A binder for this cobalamin B12-binding domain-containing protein from Actinomycetes faces a surface of mixed chemistry. Nonpolar side chains lie among acidic and basic ones, across helices, strands and loops. Burying nonpolar surface is generally rewarded, but burying a charge without a partner is costly, so each binder side chain has to suit its immediate surroundings.

Target sequence: MLSPVQTSPTTVIPDVLEAAQTYDIRRLLFLLNQSQTTFGLGTTVDEIVMPSMRLVGRLWESGQADVGEEHVATVATQMWLGQVLANSVPPNRIGTVLLACGPSDLHSLGLECMAALLAERGADCRSLGSAVPTRSVAAAVARVRPVAVVLVSHSLKGRPGAVRTLTAAAQQGVDVYYAGAAFGLEGSRTGVPGCYLGERLSDAADLVVRLSLG

Starting minibinder, 74 residues: WSTSGERASIGLSPLEKTEDRIAILLYRLERADEGEREAIKAKLREALERLAEVAEPGDPNAIDVRAYVLRAIA

A model of the two together, with the target as the first chain:
């Protein structure tokens, strides 16, 4: 039958990296689907997807992996998330959450994982994706009137734009939440409106539900 | 949240950093030629010592990771 290697999420990661190295989208989807069945969505995101994508990114930046390997891993994960969302139970209308990466932030995979985790909890998620200008988030808040906005910023360079976006949303009376490497150090959170979500996406989803949707 | 290299490590706990290191070392071990394998195995043994330091006693994931790594380097 299956090897005992499947008893820990951490031990799946080498298989994900190998599948990415060989551009094997079907193997990547299989590993993510099996992981979801075995561990659930939250653990699969927190303990397999995010660490795997972090490590693929590190291999690519260090020259030990081609950018095509990173792209295949990203594409496969996005396909899996689309499948997760398509198979989810329709939202119970517990509230609408708007999600965006800041104006200079090009990487939305963590945000997409968060949207799936919130959708699993019954939220109506509206994701604007990457590199969203402040004015576009402000316009979406006015149109949609979400109960919460989740904003991600990945670097200190992108932080000022992200803070402007959080401020604009908060001025419309919406709960605002933020995450990402731009806010990882405690000093980087000084003066930022809203609530920092931490690094674990399933805990972040629980917090948003508890504070804005419960 | 972030998947970019070293920036993605900001905010990770000592346990999470150790687990990441073990995962990448296991991946490298499978690709290593004969001259590289012993160096990687040595680094895995060091990482297991660190795992024992940062994981809570009886952590089921840490126990499973340790068992898996020991089989891989045997």
């Amino acid at each position: 039958m299956l090897s005992p290697v499947q008893t820990s999420p951490t031990t799946v990661i080498p298989d994900v990296l190998e599948a990415a190295q060989t551009y094997d989208i079907r193997r990547l989807l299989f590993l993510l689907n099996q992981s979801q069945t075995t561990f659930g969505l939250g653990t699969t995101v927190d303990e397999i997807v995010m660490p795997s994508m972090r490590l693929v990114g590190r291999l690519w930046e260090s020259g030990q992996a081609d950018v095509g390997e990173e792209h295949v891993a990203t594409v496969a994960t996005q396909m899996w998330l689309g499948q997760v969302l398509a198979n989810s139970v329709p939202p119970n209308r517990i509230g609408t959450v708007l999600l965006a990466c800041g104006p200079s932030d090009l990487h939305s995979l963590g945000l997409e994982c968060m949207a799936a985790l919130l959708a699993e909890r019954g939220a109506d998620c509206r994701s604007l994706g990457s590199a969203v200008p402040t004015r576009s988030v402000a316009a979406a808040v006015a149109r949609v009137r979400p109960v919460a906005v989740v904003l991600v910023s990945h670097s200190l360079k992108g932080r000022p734009g992200a803070v402007r976006t959080l401020t604009a949303a908060a001025q419309q009376g919406v709960d605002v939440y933020y995450a990402g490497a731009a806010f990882g150090l405690e000093g980087s959170r000084t003066g930022v409106p809203g609530c920092y979500l931490g690094e674990r996406l399933s805990d972040a989803a629980d917090l948003v539900v508890r504070l804005s949707l419960g | 949240w972030s998947t970019s290299g070293e920036r993605a490590s900001i905010g990770l706990s000592p346990l999470e950093k150790t687990e990441d290191r073990i995962a990448i070392l296991l991946y490298r071990l499978e690709r290593a030629d004969e001259g590289e394998r012993e160096a990687i195995k040595a680094k895995l043994r060091e990482a297991l010592e660190r795992l024992a330091e940062v994981a809570e006693p009886g952590d089921p994931n840490a126990i499973d990771v340790r068992a898996y790594v020991l089989r891989a380097i045997a």

Every structure and outcome here is computed by structure prediction, and none is measured in an assay. Each candidate carries one or two swaps in the binder and is compared with the incumbent, the best design up to that point. The starting design is the first incumbent, and its placement on the target is uncertain.

## Candidate 1: positions 2 and 61

With S to I at position 2 and N to T at position 61, the modelled interface deteriorates. Position 2 lies in the binder's N-terminal loop and position 61 in its third helix. Both new side chains are beta-branched, but neither design docks reliably, so contacts cannot explain the loss or assign it to one swap. The starting design remains the incumbent.

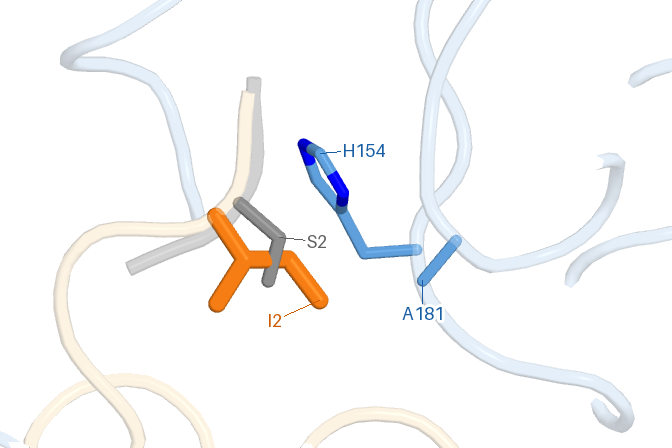
The S to I swap at position 2 near target H154 and A181, with the old side chain in gray, the new one in orange and target residues in blue. Dashes in these pictures mark polar contacts in a single prediction; the discussion ignores those that don't recur across predictions.

## Candidate 2: position 23

Swapping A to E at position 23, in the binder's first helix, is computed to be unfavorable. A methyl group gives way to a carboxylate, which needs water or a polar partner. With no trustworthy pose before or after, we cannot say what it meets, and the swap is dropped.

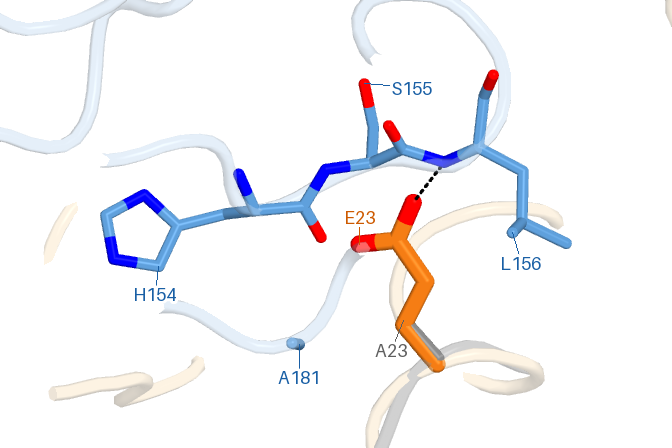
The A to E swap at position 23 with target H154, S155, L156 and A181, the old binder overlaid on the new pose.

## Candidate 3: positions 2 and 27

Combining S to A at position 2 with Y to H at position 27 gives a poorer predicted binder. The loop loses a hydroxyl, and the first helix receives a smaller, more polar ring. Placement is still uncertain, so the cause is unresolved. Neither swap is kept.

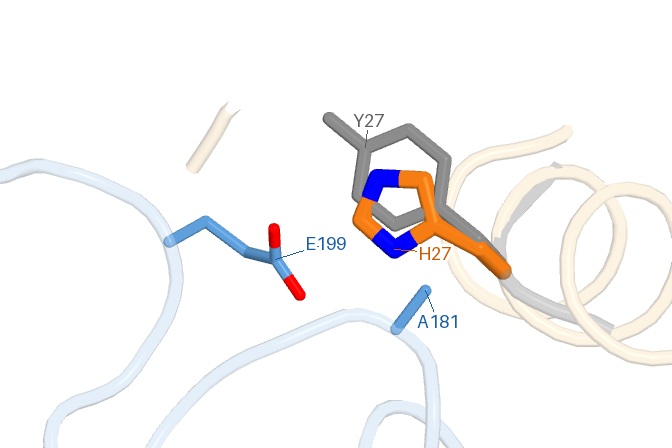
The Y to H swap at position 27 with target A181 and E199, the old binder overlaid on the new pose.

## Candidate 4: position 23

Swapping A to F at position 23 is predicted to strengthen binding greatly. The binder now has a well-defined pose, in which this first-helix ring rests against target T10, I13, P14 and L55, a largely nonpolar helical patch.

Compare the three side chains seen here. Alanine is probably too short to fill the patch, glutamate would bring a charge into it, and phenylalanine offers a broad hydrophobic face that plausibly anchors the helix. This candidate becomes the incumbent.

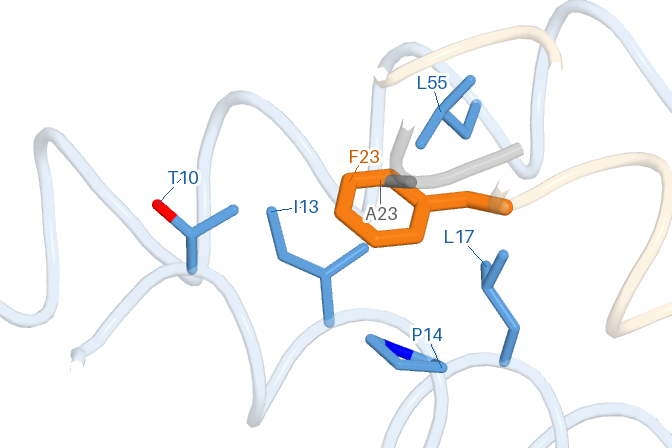
The A to F swap at position 23 among target T10, I13, P14, L17 and L55.

## Candidate 5: position 24

With I to K at position 24, the modelled interface deteriorates sharply. In the incumbent, I24 sits beside F23 on the first helix and lies against target L55 and L59. With lysine, the binder no longer has a dependable pose. The likely reason is that a charged, flexible side chain suits those leucines poorly, and nearby target R58 may repel it too. I24 stays.

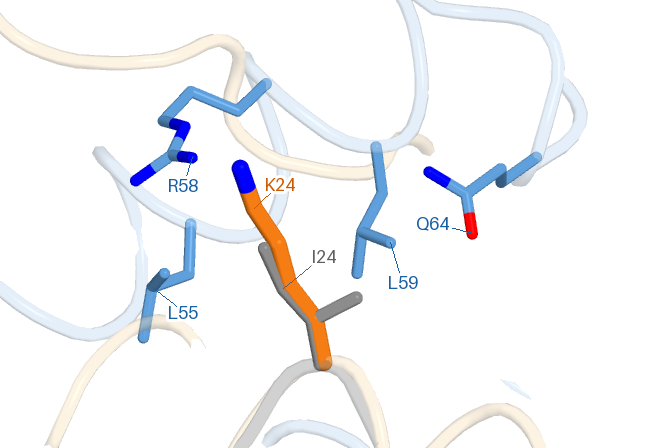
The I to K swap at position 24 with target L55, R58, L59 and Q64, the variant overlaid on the earlier design's pose.

## Candidate 6: positions 7 and 68

The pair R to Q at position 7 and Y to R at position 68 yields a better predicted binder. In the loop, R7 only grazes target L185, and Q7 has no consistent partner in this model. On the third helix, Y68 lies against target T11 and P14 and hydrogen-bonds to D15. R68 keeps the P14 contact, hydrogen-bonds to the T11 backbone and forms a salt bridge with D15. Elsewhere, binder E30 stops touching target E18, another acid.

Charge pairing with D15 is an attractive explanation, but the swaps arrive together and neither can take the credit alone. Both pass into the new incumbent.

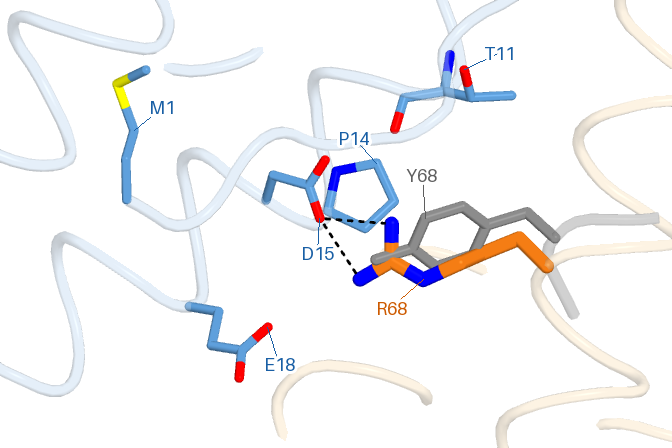
The Y to R swap at position 68 with target M1, T11, P14, D15 and E18.

## Candidate 7: position 9

Swapping S to E at position 9 leaves the modelled interface about as good as before. This loop serine just brushes target R54 and R58, whereas glutamate lies along R58 and forms a salt bridge with it. The cost of desolvating the charges and ordering a loop may cancel what the pair provides. The incumbent keeps S9.

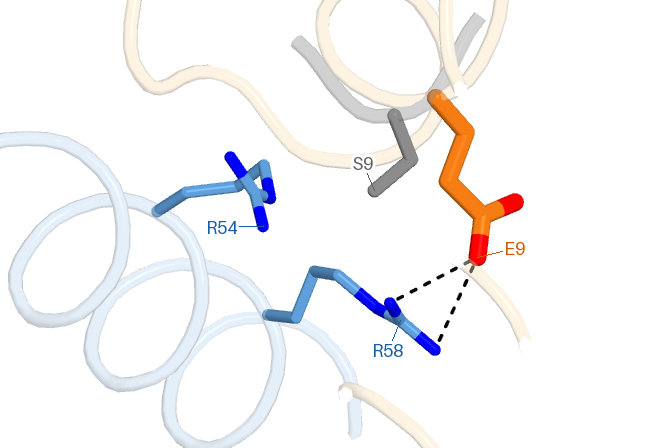
The S to E swap at position 9 beside target R54 and R58.

## Candidate 8: position 31

The swap of R to N at position 31 is computed to be neutral. R31, on the first helix, contacts target Q21 and forms a salt bridge with E69. The shorter, uncharged asparagine loses the bridge and hardly reaches Q21. Set this beside the previous candidate: a salt bridge can be drawn in a model yet appear to contribute little. R31 is retained.

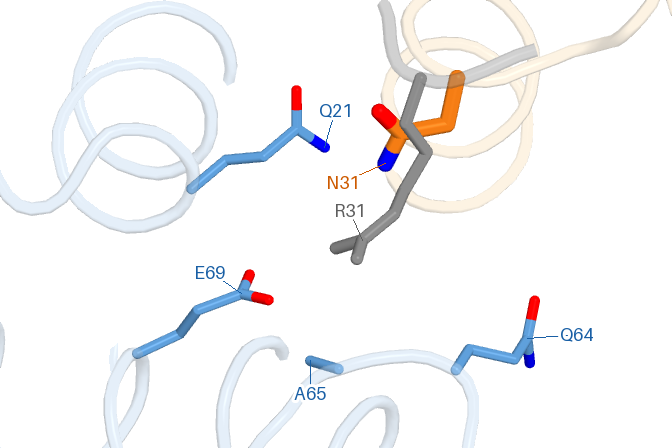
The R to N swap at position 31 with target Q21, Q64, A65 and E69.

## Candidate 9: position 19

With E to F at position 19, the modelled interface improves. The position is one helical turn from F23, on the same face. Glutamate makes only glancing contact with target T10, while phenylalanine settles against it. The binder's third helix also gains contacts there: N61 hydrogen-bonds to the T10 backbone, and V65 meets T10.

Threonine has a methyl group that a ring can cover, so the gain may reflect both direct nonpolar contact and a closer fit of the two helices around T10. The candidate takes over as incumbent.

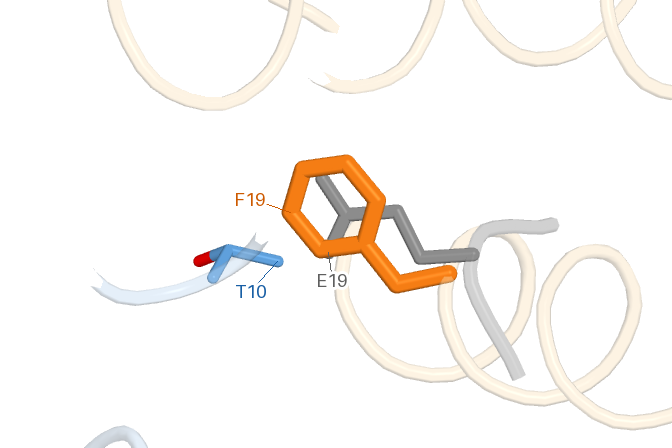
The E to F swap at position 19 next to target T10.

## Candidate 10: position 1

Swapping W to F at position 1 makes little difference to predicted binding. At the tip of the loop, W1 occupies a mostly hydrophobic pocket lined by target M114, V150, V152, A179, G180, L197, E199, L201 and A204, and hydrogen-bonds to the G198 backbone. Phenylalanine gives up V150, G180 and that bond, but keeps the other contacts and hydrogen-bonds to E199 through its own backbone. Either aromatic ring seems to serve, and W1 stays.

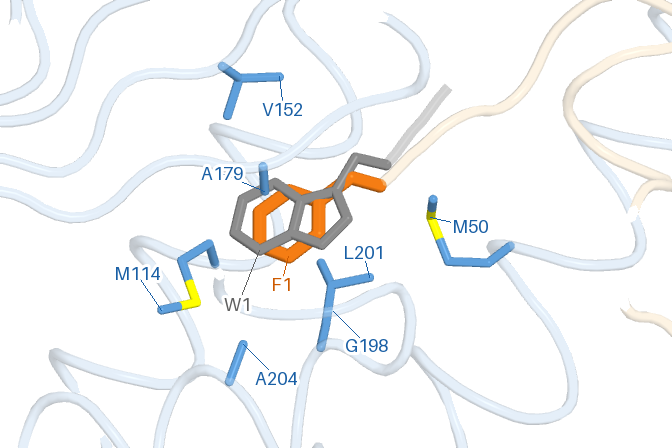
The W to F swap at position 1 among target M50, M114, V152, A179, G198, L201 and A204.

## Candidate 11: position 68

Swapping R to E at position 68 is predicted to weaken binding. Glutamate still touches target P14, but the hydrogen bond to the T11 backbone and the salt bridge with D15 both disappear. Tyrosine and arginine can each donate a hydrogen bond to D15, whereas glutamate presents a like charge, which probably explains the loss. This supports keeping R68, though it does not separate the two swaps of candidate 6.

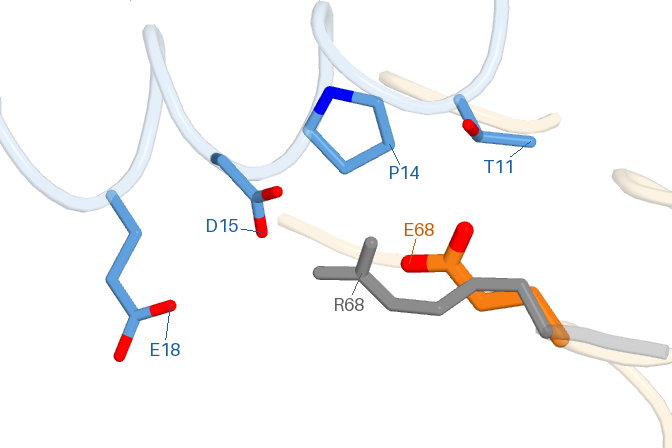
The R to E swap at position 68 with target T11, P14, D15 and E18.

## Candidate 12: position 3

With T to S at position 3, the modelled interface is about equally favorable. The loop threonine rests against target M50, M53 and L109. Serine, lacking the methyl group, leaves them and touches H154. Meanwhile, the binder's W1 backbone gains a hydrogen bond to H154, and its N61 meets target S8. The loop may simply trade one set of contacts for another. The incumbent is unchanged.

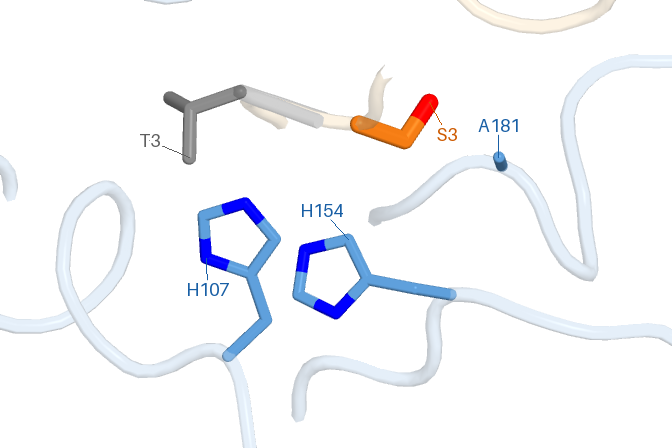
The T to S swap at position 3 with target H107, H154 and A181, the old binder overlaid on the new pose.

## Candidate 13: position 28

Swapping R to N at position 28 gives neither a better nor a poorer predicted binder. On the first helix, arginine only skims target Q64, while asparagine hydrogen-bonds to it. Water can satisfy both amides too, so the new bond may bring little net benefit. The swap is not adopted.

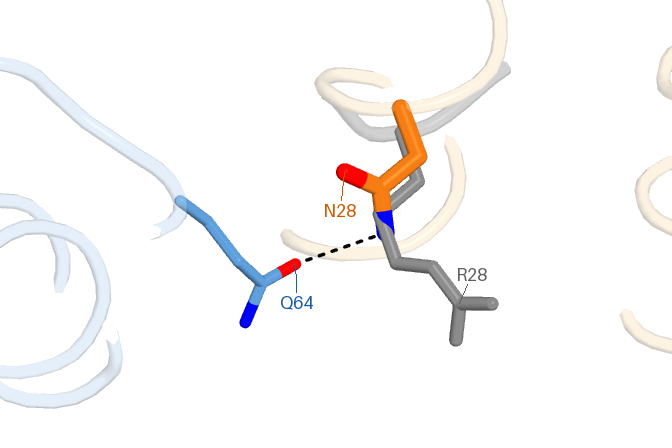
The R to N swap at position 28 beside target Q64.

## Candidate 14: position 26

The swap of L to A at position 26 has no clear effect on the modelled interface. This first-helix leucine touches target P14, and alanine makes no lasting contact. Binder F23 and R68 also lie against P14 in the incumbent, which may make the leucine dispensable. L26 remains.

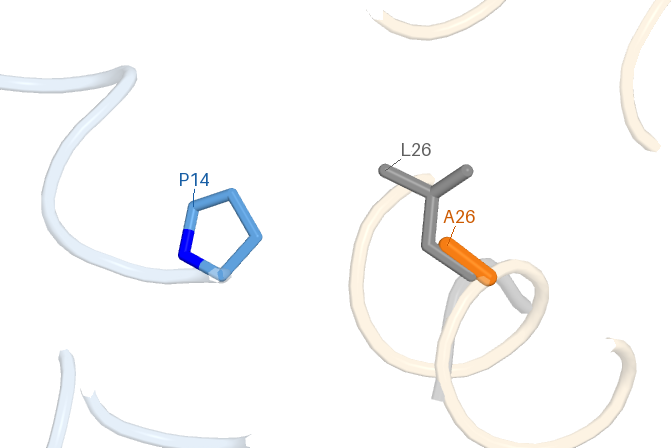
The L to A swap at position 26 beside target P14.

## Candidate 15: positions 2 and 9

Together, S to N at position 2 and S to E at position 9 are computed to be roughly neutral. Both are in the loop. S2 lightly touches target M50 and H154, while N2 lies against A181. E9 again replaces serine's faint contacts with a salt bridge to R58. The binder's W1 backbone also gains a hydrogen bond to target H154, and its E30 meets Q21. As with E9 alone, added contacts bring no evident gain, and neither swap is carried forward.

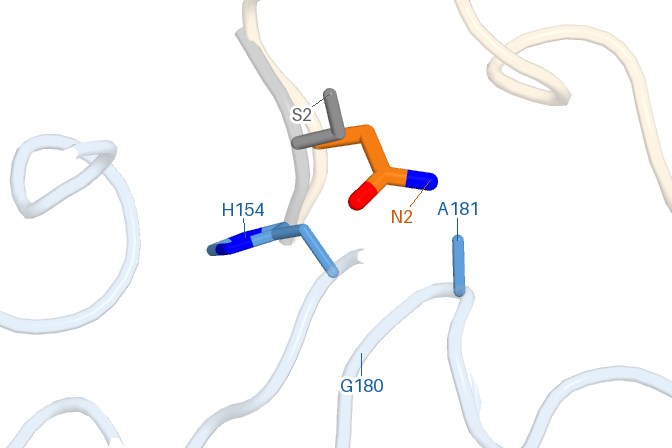
The S to N swap at position 2 with target H154, G180 and A181.

## Candidate 16: position 3

Swapping T to V at position 3 leaves predicted binding essentially level. Valine has nearly the shape of threonine, with a methyl in place of the hydroxyl, and it meets the same target residues, M50, M53 and L109. Taken with the serine result, this suggests that the loop position depends on neither the hydroxyl nor the branching. The incumbent stands.

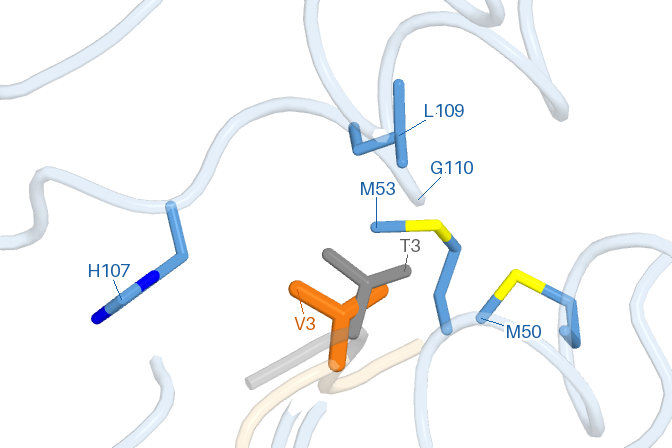
The T to V swap at position 3 among target M50, M53, H107, L109 and G110.

## What the target asks of a binder

The best design overall is candidate 9, a far better predicted binder than the start, with a confidently modelled interface. It carries R to Q at position 7, E to F at position 19, A to F at position 23 and Y to R at position 68.

Final sequence: WSTSGEQASIGLSPLEKTFDRIFILLYRLERADEGEREAIKAKLREALERLAEVAEPGDPNAIDVRARVLRAIA

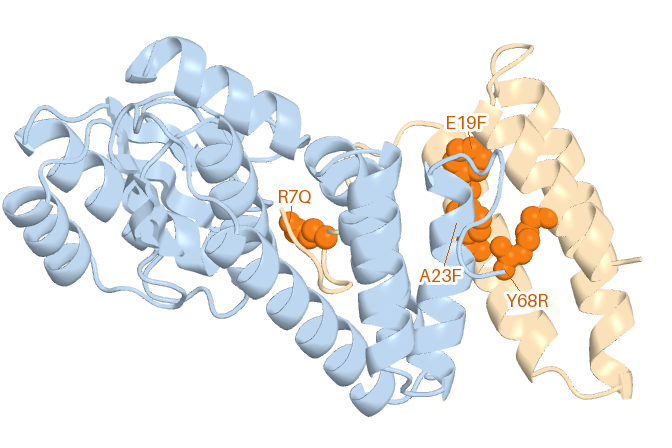
The whole final complex, with the target in pale blue, the binder in pale orange and the side chains that differ from the start as orange spheres.

The predictions favor, above all, a hydrophobic face on the binder's first helix: a large aromatic at position 23 against target T10, I13, P14 and L55, an aliphatic side chain at position 24 against L55 and L59, and another aromatic at position 19 over T10. At position 68 they favor a hydrogen-bond donor such as arginine, facing target D15. At position 1, tryptophan and phenylalanine suit the hydrophobic pocket about equally, though nothing nonaromatic is tested.

Polar contacts surround this core in the final model. Binder D20 pairs with target R54 and R58, Y27 hydrogen-bonds to E69 and the Q64 backbone, and N61 and D64 hydrogen-bond to T10 and S8, respectively. None is tested by a single swap, so their individual worth is unknown. Positions 3, 9, 26, 28 and 31 tolerate the swaps tried, without a predicted gain.

The predictions argue against glutamate at position 23, lysine at position 24 and an acid at position 68. Keep charge out of the nonpolar core, and keep like charge away from target D15.